# Mutating an antibody against divalent cation tolerance protein

Our target was the divalent cation tolerance protein from Actinomycetes: MTEFLQVSTATPEREQAIELAKGAVKGRLAAGSQIIGPVASVFWHLGEFGEGEEWRLLLTTTSDRYPELEAYLLKNHPWDNPEVIAAPIHGAQRCMKWIEDTVQP

We started from this antibody Fv, its heavy (H:) and light (L:) chains each numbered sequentially: VH: EVQLVQSGAEVKKPGESLKISCKGSGYDFTLVKIGWVRQMPGKGLEWMGIIIPDSSSTRYSPSFQGQVTISADKSITTAYLQWSSLKASDTAMYYCARDSLVSLENYWGQGTLVTVSS VL: DIVMTQTPLSSPVTLGQPASISCRSSQSLQTSKGIAFLSWLQQRPGQPPRLLIYDASKRFSGVPDRFSGSGAGTDFTLKISRVEAEDVGVYYCMQTRRIPWTFGGGTKVEIK

Modelled complex:
Amino acid sequence: MTEFLQVSTATPEREQAIELAKGAVKGRLAAGSQIIGPVASVFWHLGEFGEGEEWRLLLTTTSDRYPELEAYLLKNHPWDNPEVIAAPIHGAQRCMKWIEDTVQP
Amino acid sequence: EVQLVQSGAEVKKPGESLKISCKGSGYDFTLVKIGWVRQMPGKGLEWMGIIIPDSSSTRYSPSFQGQVTISADKSITTAYLQWSSLKASDTAMYYCARDSLVSLENYWGQGTLVTVSS
Amino acid sequence: DIVMTQTPLSSPVTLGQPASISCRSSQSLQTSKGIAFLSWLQQRPGQPPRLLIYDASKRFSGVPDRFSGSGAGTDFTLKISRVEAEDVGVYYCMQTRRIPWTFGGGTKVEIK
């Protein structure tokens, strides 16, 4: 049974999010991508409260492709320890089939 | 077949400029990083910097920041390493290496020997 | 910077006998999904480096099966099951998890 994932990360600059998205989609690690931003960000970093702006990158893929997508994001991300989060998704049958077919290597 | 072909050996004097090249073929130039690696005579491998040709984004090793310029021309699938003023200590073999964005495989050029002597 | 510590510095071996090379990283090179950013390179005398093993244990195309890689996390091993004359050279581990790429110091394999 194929499981589907929405994967999320964020970058400090819009062009970095675009670069990550292009590589993931061209490499067939993700079926599609959306970039949302700028978004306000609040967080803890090294024990200090911080705030700023970032661009949220959303990617859709399958559980089978996720290990490679995660490695791609970790390897190519501008931050040393980026947020990379995956959540299971369900959707319309044609859309899920399209995702599965598109991320075939 | 993935290939990286580097420009030929160079013999230079201190203070001269130099630009060496690494032409790639057999892969999508938009899905790679091209790195430059120095090997001094009898020594190990040192990473100098990397370029993502699609965006021209570059990152340098701190040891080489300001010492060299890395660039690319994606229309001819070629990366470059450039010195504005060579030193005798720049005598070394220089390799380009292709690191895929999406796979863990890497490929290496044949090397360019640079000799800088008075 | 991720420090790569490689041992031994020199590995003289009798033709046909095994060789084993160790590489340790200062940080984990492996994701929780089992992907490792660790490669092994071979540099024969007078030649450029070439990829032998990627993802810690996967042989690159055209690499003989006498070469094998193993390990996880911070500890990795390259083994040559039966050393041949053509295997003489210097072997390097390399990490691509973080910029700058870093290399082990090299292990010279030679026939004694």

Every structure here, and every gain, loss or unchanged result, was computed rather than measured.

## Mutant 1

We began with L:Phe37Trp, and predicted affinity was much lower than for the starting design. In CDR-L1, the phenylalanine had rested against target Ala71 and Lys75. With tryptophan, the antibody could not be placed reliably, perhaps because the larger ring did not fit against that helix.

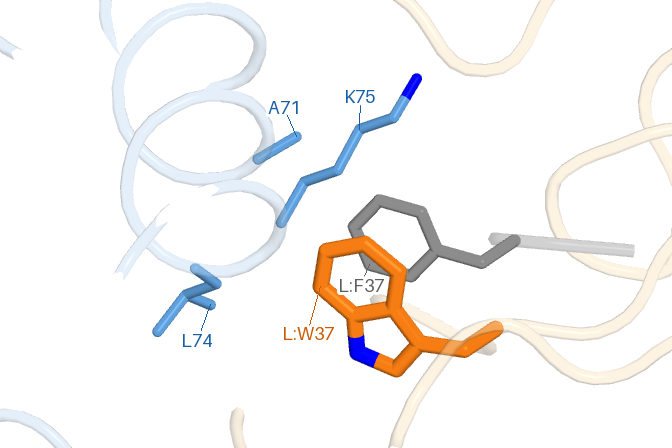
L:Phe37Trp is shown with the old side chain in gray, the new one in orange, and target Ala71, Leu74 and Lys75 in blue. In every panel, a dashed line is a polar contact in that particular model; some don't hold up in repeat predictions, and the text doesn't count them.

## Mutant 2

Next came H:Ser100Leu + L:Lys33Tyr + L:Thr96Ser, a large predicted loss. Originally, H:Ser100 made a backbone hydrogen bond to target Lys75, L:Thr96 grazed that same lysine, and L:Lys33 lay against target Tyr66 and Pro67. The mutant gave no trustworthy complex, and we could not tell which mutation was responsible.

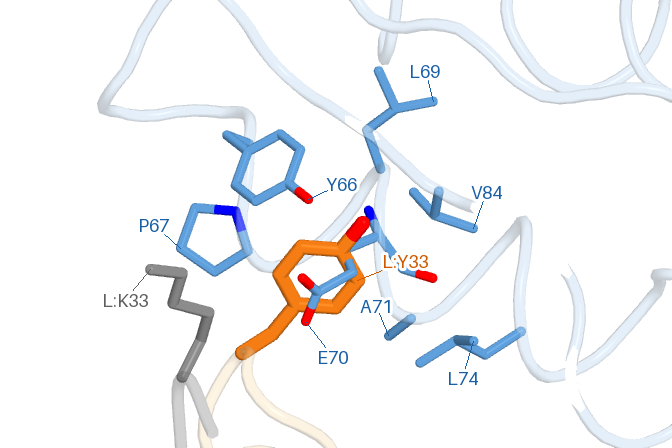
L:Lys33Tyr is overlaid on the earlier pose, near target Tyr66, Pro67 and Glu70.

## Mutant 3

H:Leu101Tyr + L:Arg97Met was predicted to weaken binding. H:Leu101 had contacted target Tyr72 and made a backbone hydrogen bond to Asn76, while L:Arg97 hydrogen-bonded to the target backbone at Leu74 and Asp80. Methionine's side chain cannot donate such bonds, which may have mattered, although the new contacts were uncertain.

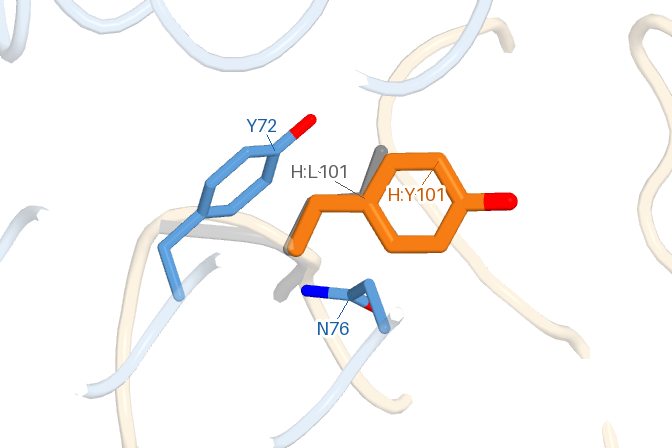
H:Leu101Tyr appears with target Tyr72 and Asn76.

## Mutant 4

With L:Thr96Trp, the antibody was less likely to bind, by the model. This CDR-L3 threonine had only brushed target Lys75, and tryptophan left the docking unresolved. A light contact, we might infer, need not mean room for a bulky ring.

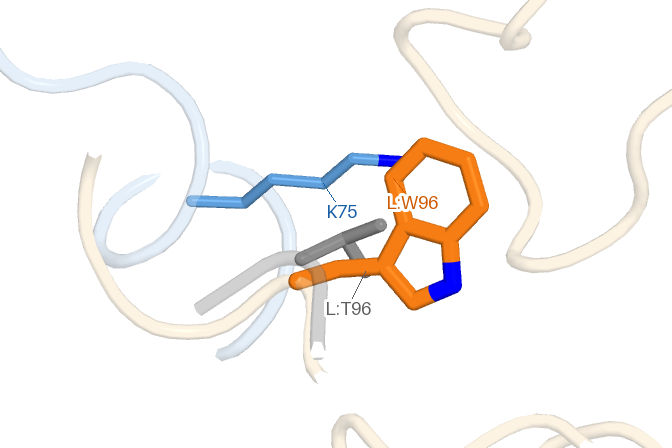
L:Thr96Trp is drawn beside target Lys75.

## Mutant 5

L:Phe37Trp + L:Arg97Gln was predicted to impair binding severely, and no dependable arrangement emerged. It replaced both the ring against target Ala71 and Lys75 and the arginine reaching the backbone of Leu74 and Asp80. Remember that the tryptophan alone had caused a large predicted loss, so we learned little about glutamine.

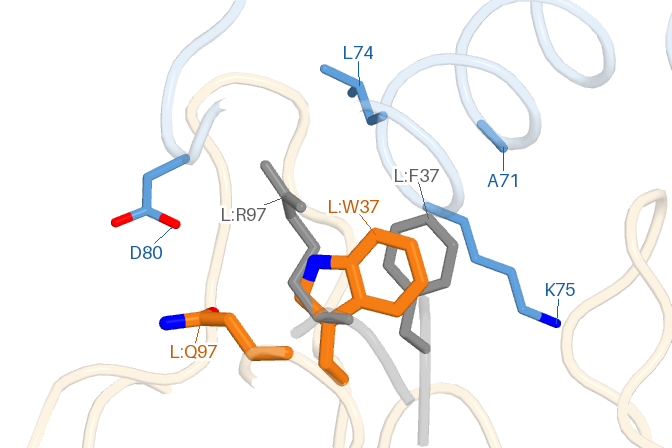
L:Phe37Trp + L:Arg97Gln is shown with target Ala71, Leu74, Lys75 and Asp80.

## Mutant 6

For H:Leu31Ile + H:Asp99Ser + H:Leu104Val, predicted affinity was far lower. H:Leu31 had leaned on target Lys26, and H:Asp99 had formed a salt bridge with target Lys75, which H:Leu104 skimmed. Removing that negative charge was a plausible cost, but with simultaneous mutations and no reliable structure, it remained a guess.

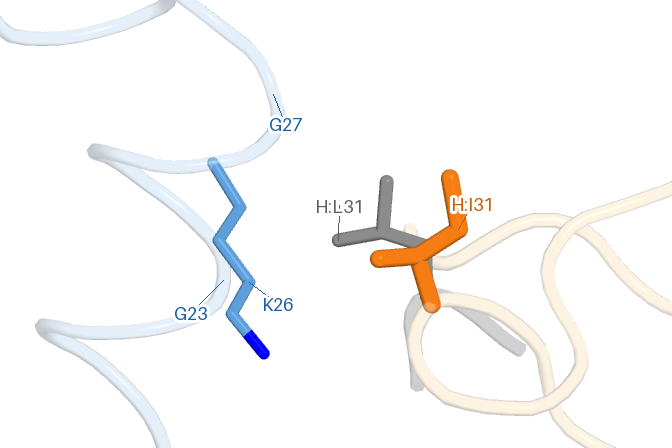
H:Leu31Ile is superimposed on the earlier pose, with target Gly23, Lys26 and Gly27.

## Mutant 7

H:Leu31Ser by itself produced a large predicted loss, leaving the starting design as the running best. Why might this CDR-H1 leucine have suited target Lys26? Lysine carries its charge on a long hydrocarbon stem, which leucine can cover. Serine was probably too small and polar, though its placement could not be established.

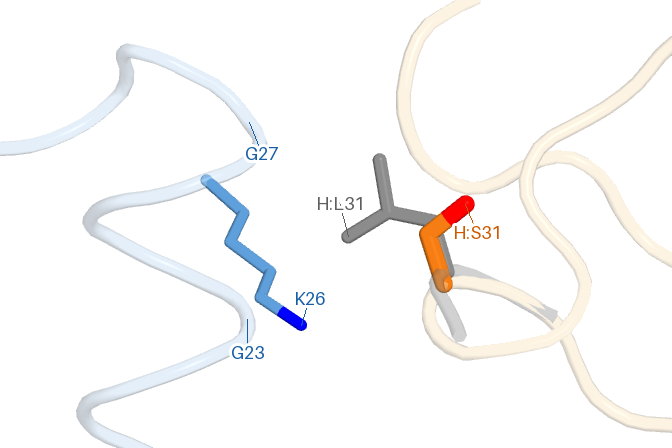
H:Leu31Ser is laid onto the earlier pose, beside target Gly23, Lys26 and Gly27.

## Mutant 8

H:Leu101Tyr + H:Leu104Met + L:Lys33Ser left predicted affinity about the same and was not kept. H:Tyr101 lay against target Gly23, Tyr72 and Asn76, preserving the backbone hydrogen bond, while H:Met104, like leucine, hardly reached target Lys75. L:Ser33 kept target Pro67, gave up Tyr66 and, along with L:Ser32, hydrogen-bonded to Glu70. Meanwhile, L:Arg97 lost its contacts with target Leu74 and the Asp80 backbone, so the changes may have cancelled out.

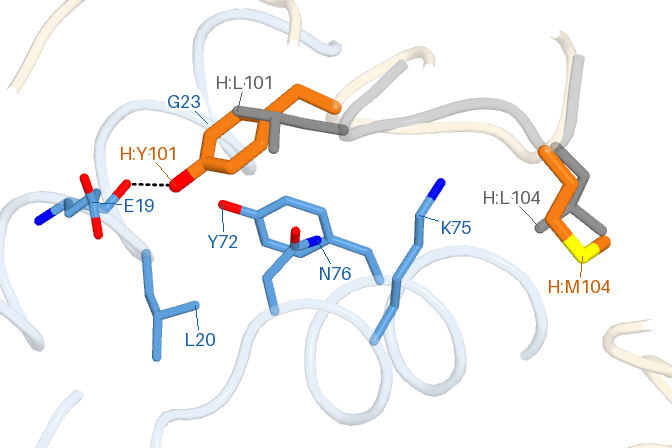
H:Leu101Tyr + H:Leu104Met appears with target Gly23, Tyr72, Lys75 and Asn76.

## Mutant 9

L:Lys33Tyr by itself was predicted to strengthen binding, and this mutant became the running best. Tyrosine retained the contacts with target Tyr66 and Pro67 and extended them to Glu70, although H:Leu101 lost its packing with target Tyr72. A broad ring plausibly covered this helical surface better than a flexible lysine. Notice that mutant 2 had contained the same tyrosine, suggesting that its companions were the trouble there.

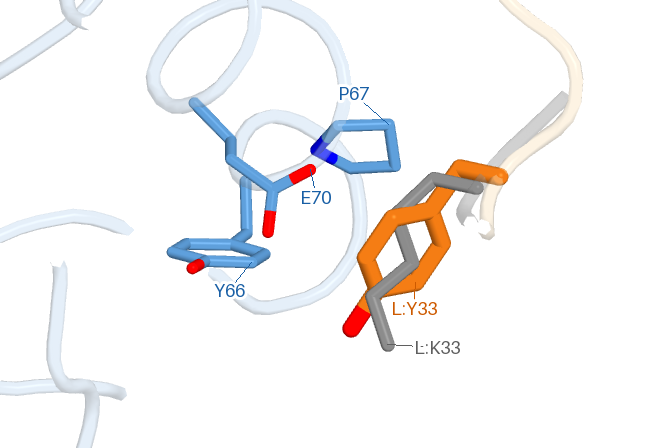
L:Lys33Tyr is drawn with target Tyr66, Pro67 and Glu70.

## Mutant 10

Against that new running best, H:Ile52Leu + H:Ser55Asp + L:Thr31Ala was much less likely to bind, by the model. H:Ser55 had hydrogen-bonded to target Glu19, which H:Ile52 now only grazed, and L:Thr31 had lightly touched target Glu70 and Leu74. Aspartate beside glutamate could have caused repulsion, but there was no credible complex in which to check.

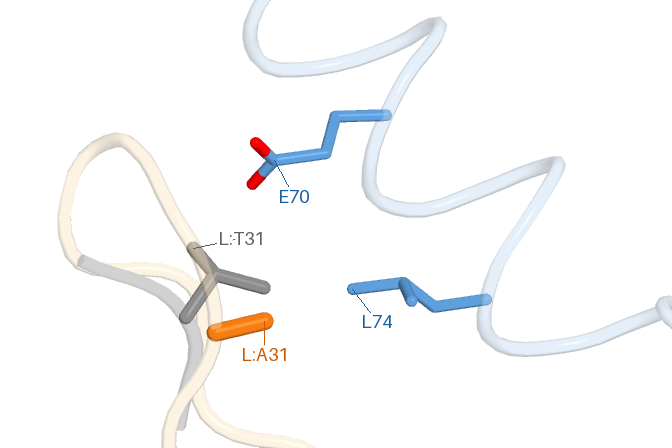
L:Thr31Ala is overlaid on the earlier pose, near target Glu70 and Leu74.

## Mutant 11

H:Ile52Leu + H:Ser56Gly gave a predicted gain, and both CDR-H2 mutations were carried forward. Leucine settled against target Glu19, where isoleucine had made only marginal contact, while H:Gly56, like the serine, had no lasting partner. H:Ser55 added packing with Glu19 and H:Leu101 regained target Tyr72, but H:Ser100 and H:Ser103 lost backbone hydrogen bonds to target Lys75. Leucine's shape, glycine's flexibility or both may have helped the loop fit.

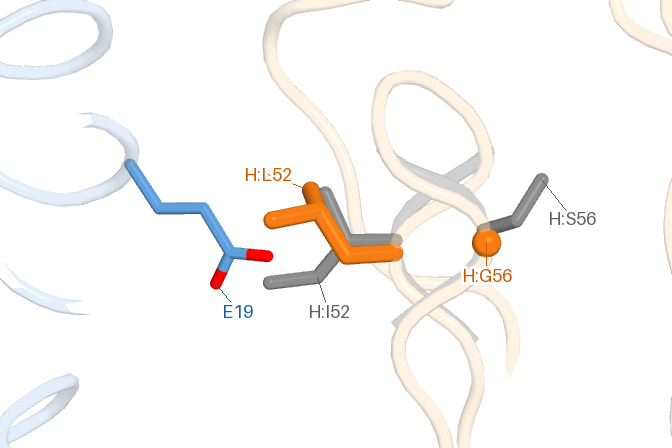
H:Ile52Leu + H:Ser56Gly is shown with target Glu19.

## Mutant 12

H:Ser55Arg + H:Ser57Trp + H:Leu101Val was predicted to weaken binding greatly, and the binding geometry became uncertain. H:Ser55 had hydrogen-bonded to target Glu19, with H:Ser57 just in reach, while H:Leu101 had met target Tyr72 and Asn76. You might expect arginine to suit a glutamate, but the added bulk may have crowded CDR-H2, or valine may have fallen short of Tyr72.

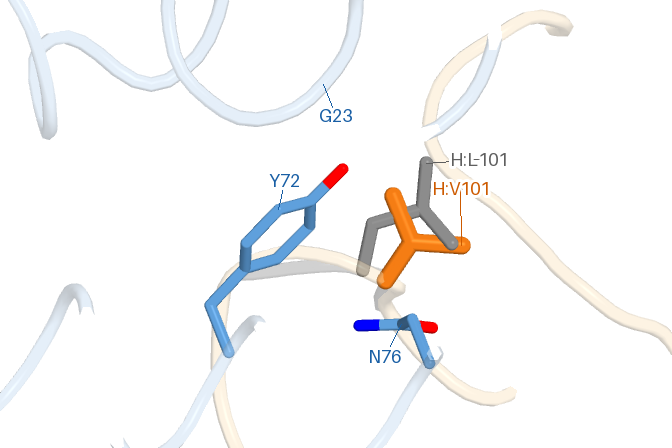
H:Leu101Val appears beside target Gly23, Tyr72 and Asn76.

## Mutant 13

With H:Val102Ser + L:Phe37Ser, predicted affinity was far lower. The valine had nestled against target Gly27, Leu29 and Tyr72, and the phenylalanine against Ala71 and Lys75. No convincing complex remained. Serines probably offered too little nonpolar surface, though we could not divide the cost between them.

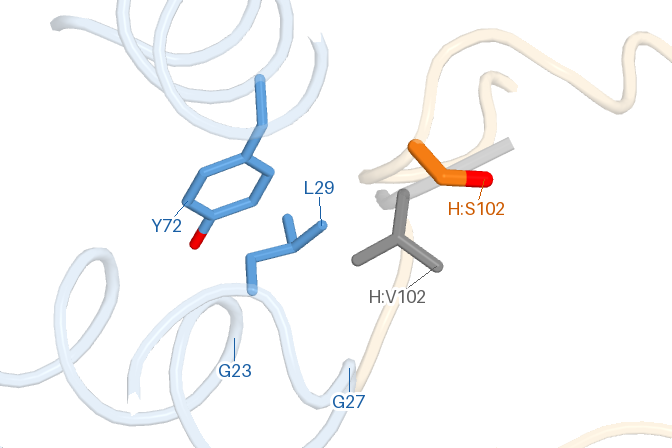
H:Val102Ser is drawn with target Gly23, Gly27, Leu29 and Tyr72.

## Mutant 14

H:Asn106Leu + L:Arg98Gln + L:Ile99Leu was predicted to improve binding and became the running best. L:Arg98 had by now lost its original salt bridge and simply rested against target Asp80, as glutamine then did. Neither of the other positions held a steady target contact before or after, so local contacts did not explain the result.

Elsewhere, H:Asp54 gained a salt bridge to target Lys26, H:Ser57 hydrogen-bonded to Glu19, and H:Ser100 recovered its backbone bond to Lys75. In exchange, hydrogen bonds from H:Thr30 to target Lys26 and from H:Leu101 to Asn76 disappeared, as did the packing of H:Val102 with Tyr72.

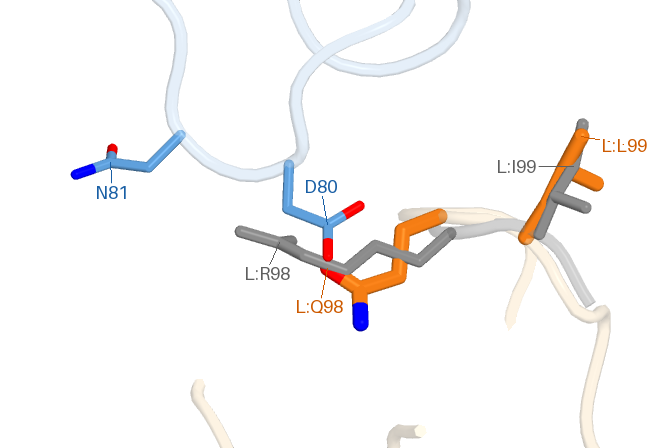
L:Arg98Gln + L:Ile99Leu is shown with target Asp80 and Asn81.

## Mutant 15

H:Asp54Glu + H:Val102Thr + L:Thr31Tyr brought a large predicted loss. It lengthened the acid paired with target Lys26, added a hydroxyl where valine had met Gly27, and put a large ring where threonine had skimmed Glu70 and Leu74. Any of these could have disturbed the fit, and the modelled complex was too uncertain to say which.

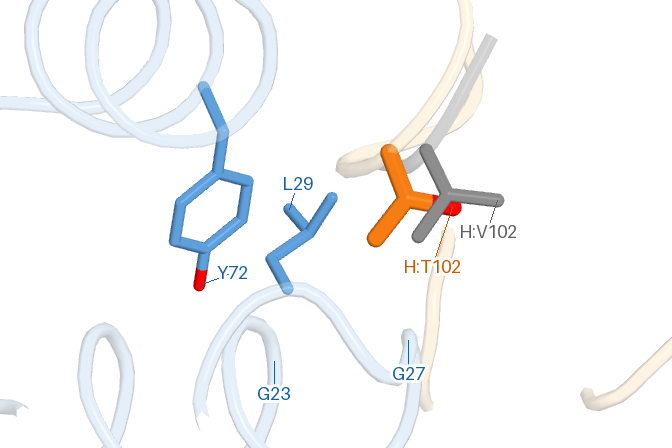
H:Val102Thr appears with target Gly23, Gly27, Leu29 and Tyr72.

## Mutant 16

H:Leu31Thr was predicted to impair binding sharply. Threonine scarcely reached target Lys26, the antibody shifted, and H:Val102 lost its packing with target Gly27. Together with the serine mutant, and less directly the isoleucine one, this suggested that leucine's reach and shape mattered here.

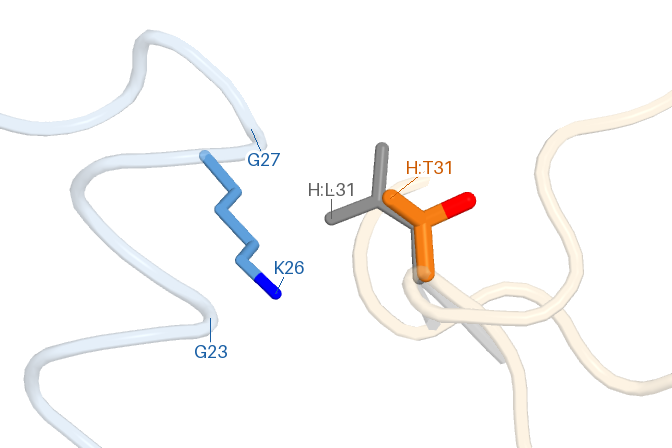
H:Leu31Thr is drawn beside target Gly23, Lys26 and Gly27.

## What this target wanted

The overall best was mutant 14: VH: EVQLVQSGAEVKKPGESLKISCKGSGYDFTLVKIGWVRQMPGKGLEWMGIILPDSGSTRYSPSFQGQVTISADKSITTAYLQWSSLKASDTAMYYCARDSLVSLELYWGQGTLVTVSS VL: DIVMTQTPLSSPVTLGQPASISCRSSQSLQTSYGIAFLSWLQQRPGQPPRLLIYDASKRFSGVPDRFSGSGAGTDFTLKISRVEAEDVGVYYCMQTRQLPWTFGGGTKVEIK

It carried H:Ile52Leu + H:Ser56Gly + H:Asn106Leu + L:Lys33Tyr + L:Arg98Gln + L:Ile99Leu. Its predicted affinity was much higher than the starting design's, and its interface was modelled with moderate confidence.

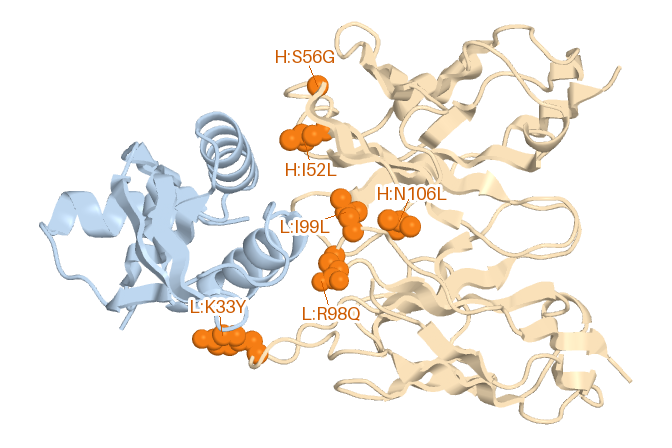
The final complex shows the target in pale blue and the antibody in pale orange, with side chains that differ from the start as orange spheres.

So what should you take away? The predictions favored close-fitting aromatic and nonpolar side chains against the target's helices. Single mutations supported L:Tyr33 over target Tyr66, Pro67 and Glu70, L:Phe37 against Ala71 and Lys75, and H:Leu31 along Lys26. Support for H:Leu52 at target Glu19, H:Leu101 at Tyr72 and H:Val102 at Gly27 came only from combinations.

Around that packing, the favored design supplied polar partners: H:Asp54 and H:Asp99 for target Lys26 and Lys75, H:Ser55 and H:Ser57 for Glu19, H:Lys33 for Asn76, and L:Arg97 for the backbone of Leu74 and Asp80.

The predictions argued against tryptophan in place of L:Phe37 or L:Thr96, and against small polar replacements for H:Leu31. More tentatively, because those mutations came in groups, they disfavored polar replacements for H:Val102, removing the charge of H:Asp99, and swapping the serines facing target Glu19 for acidic or bulky residues.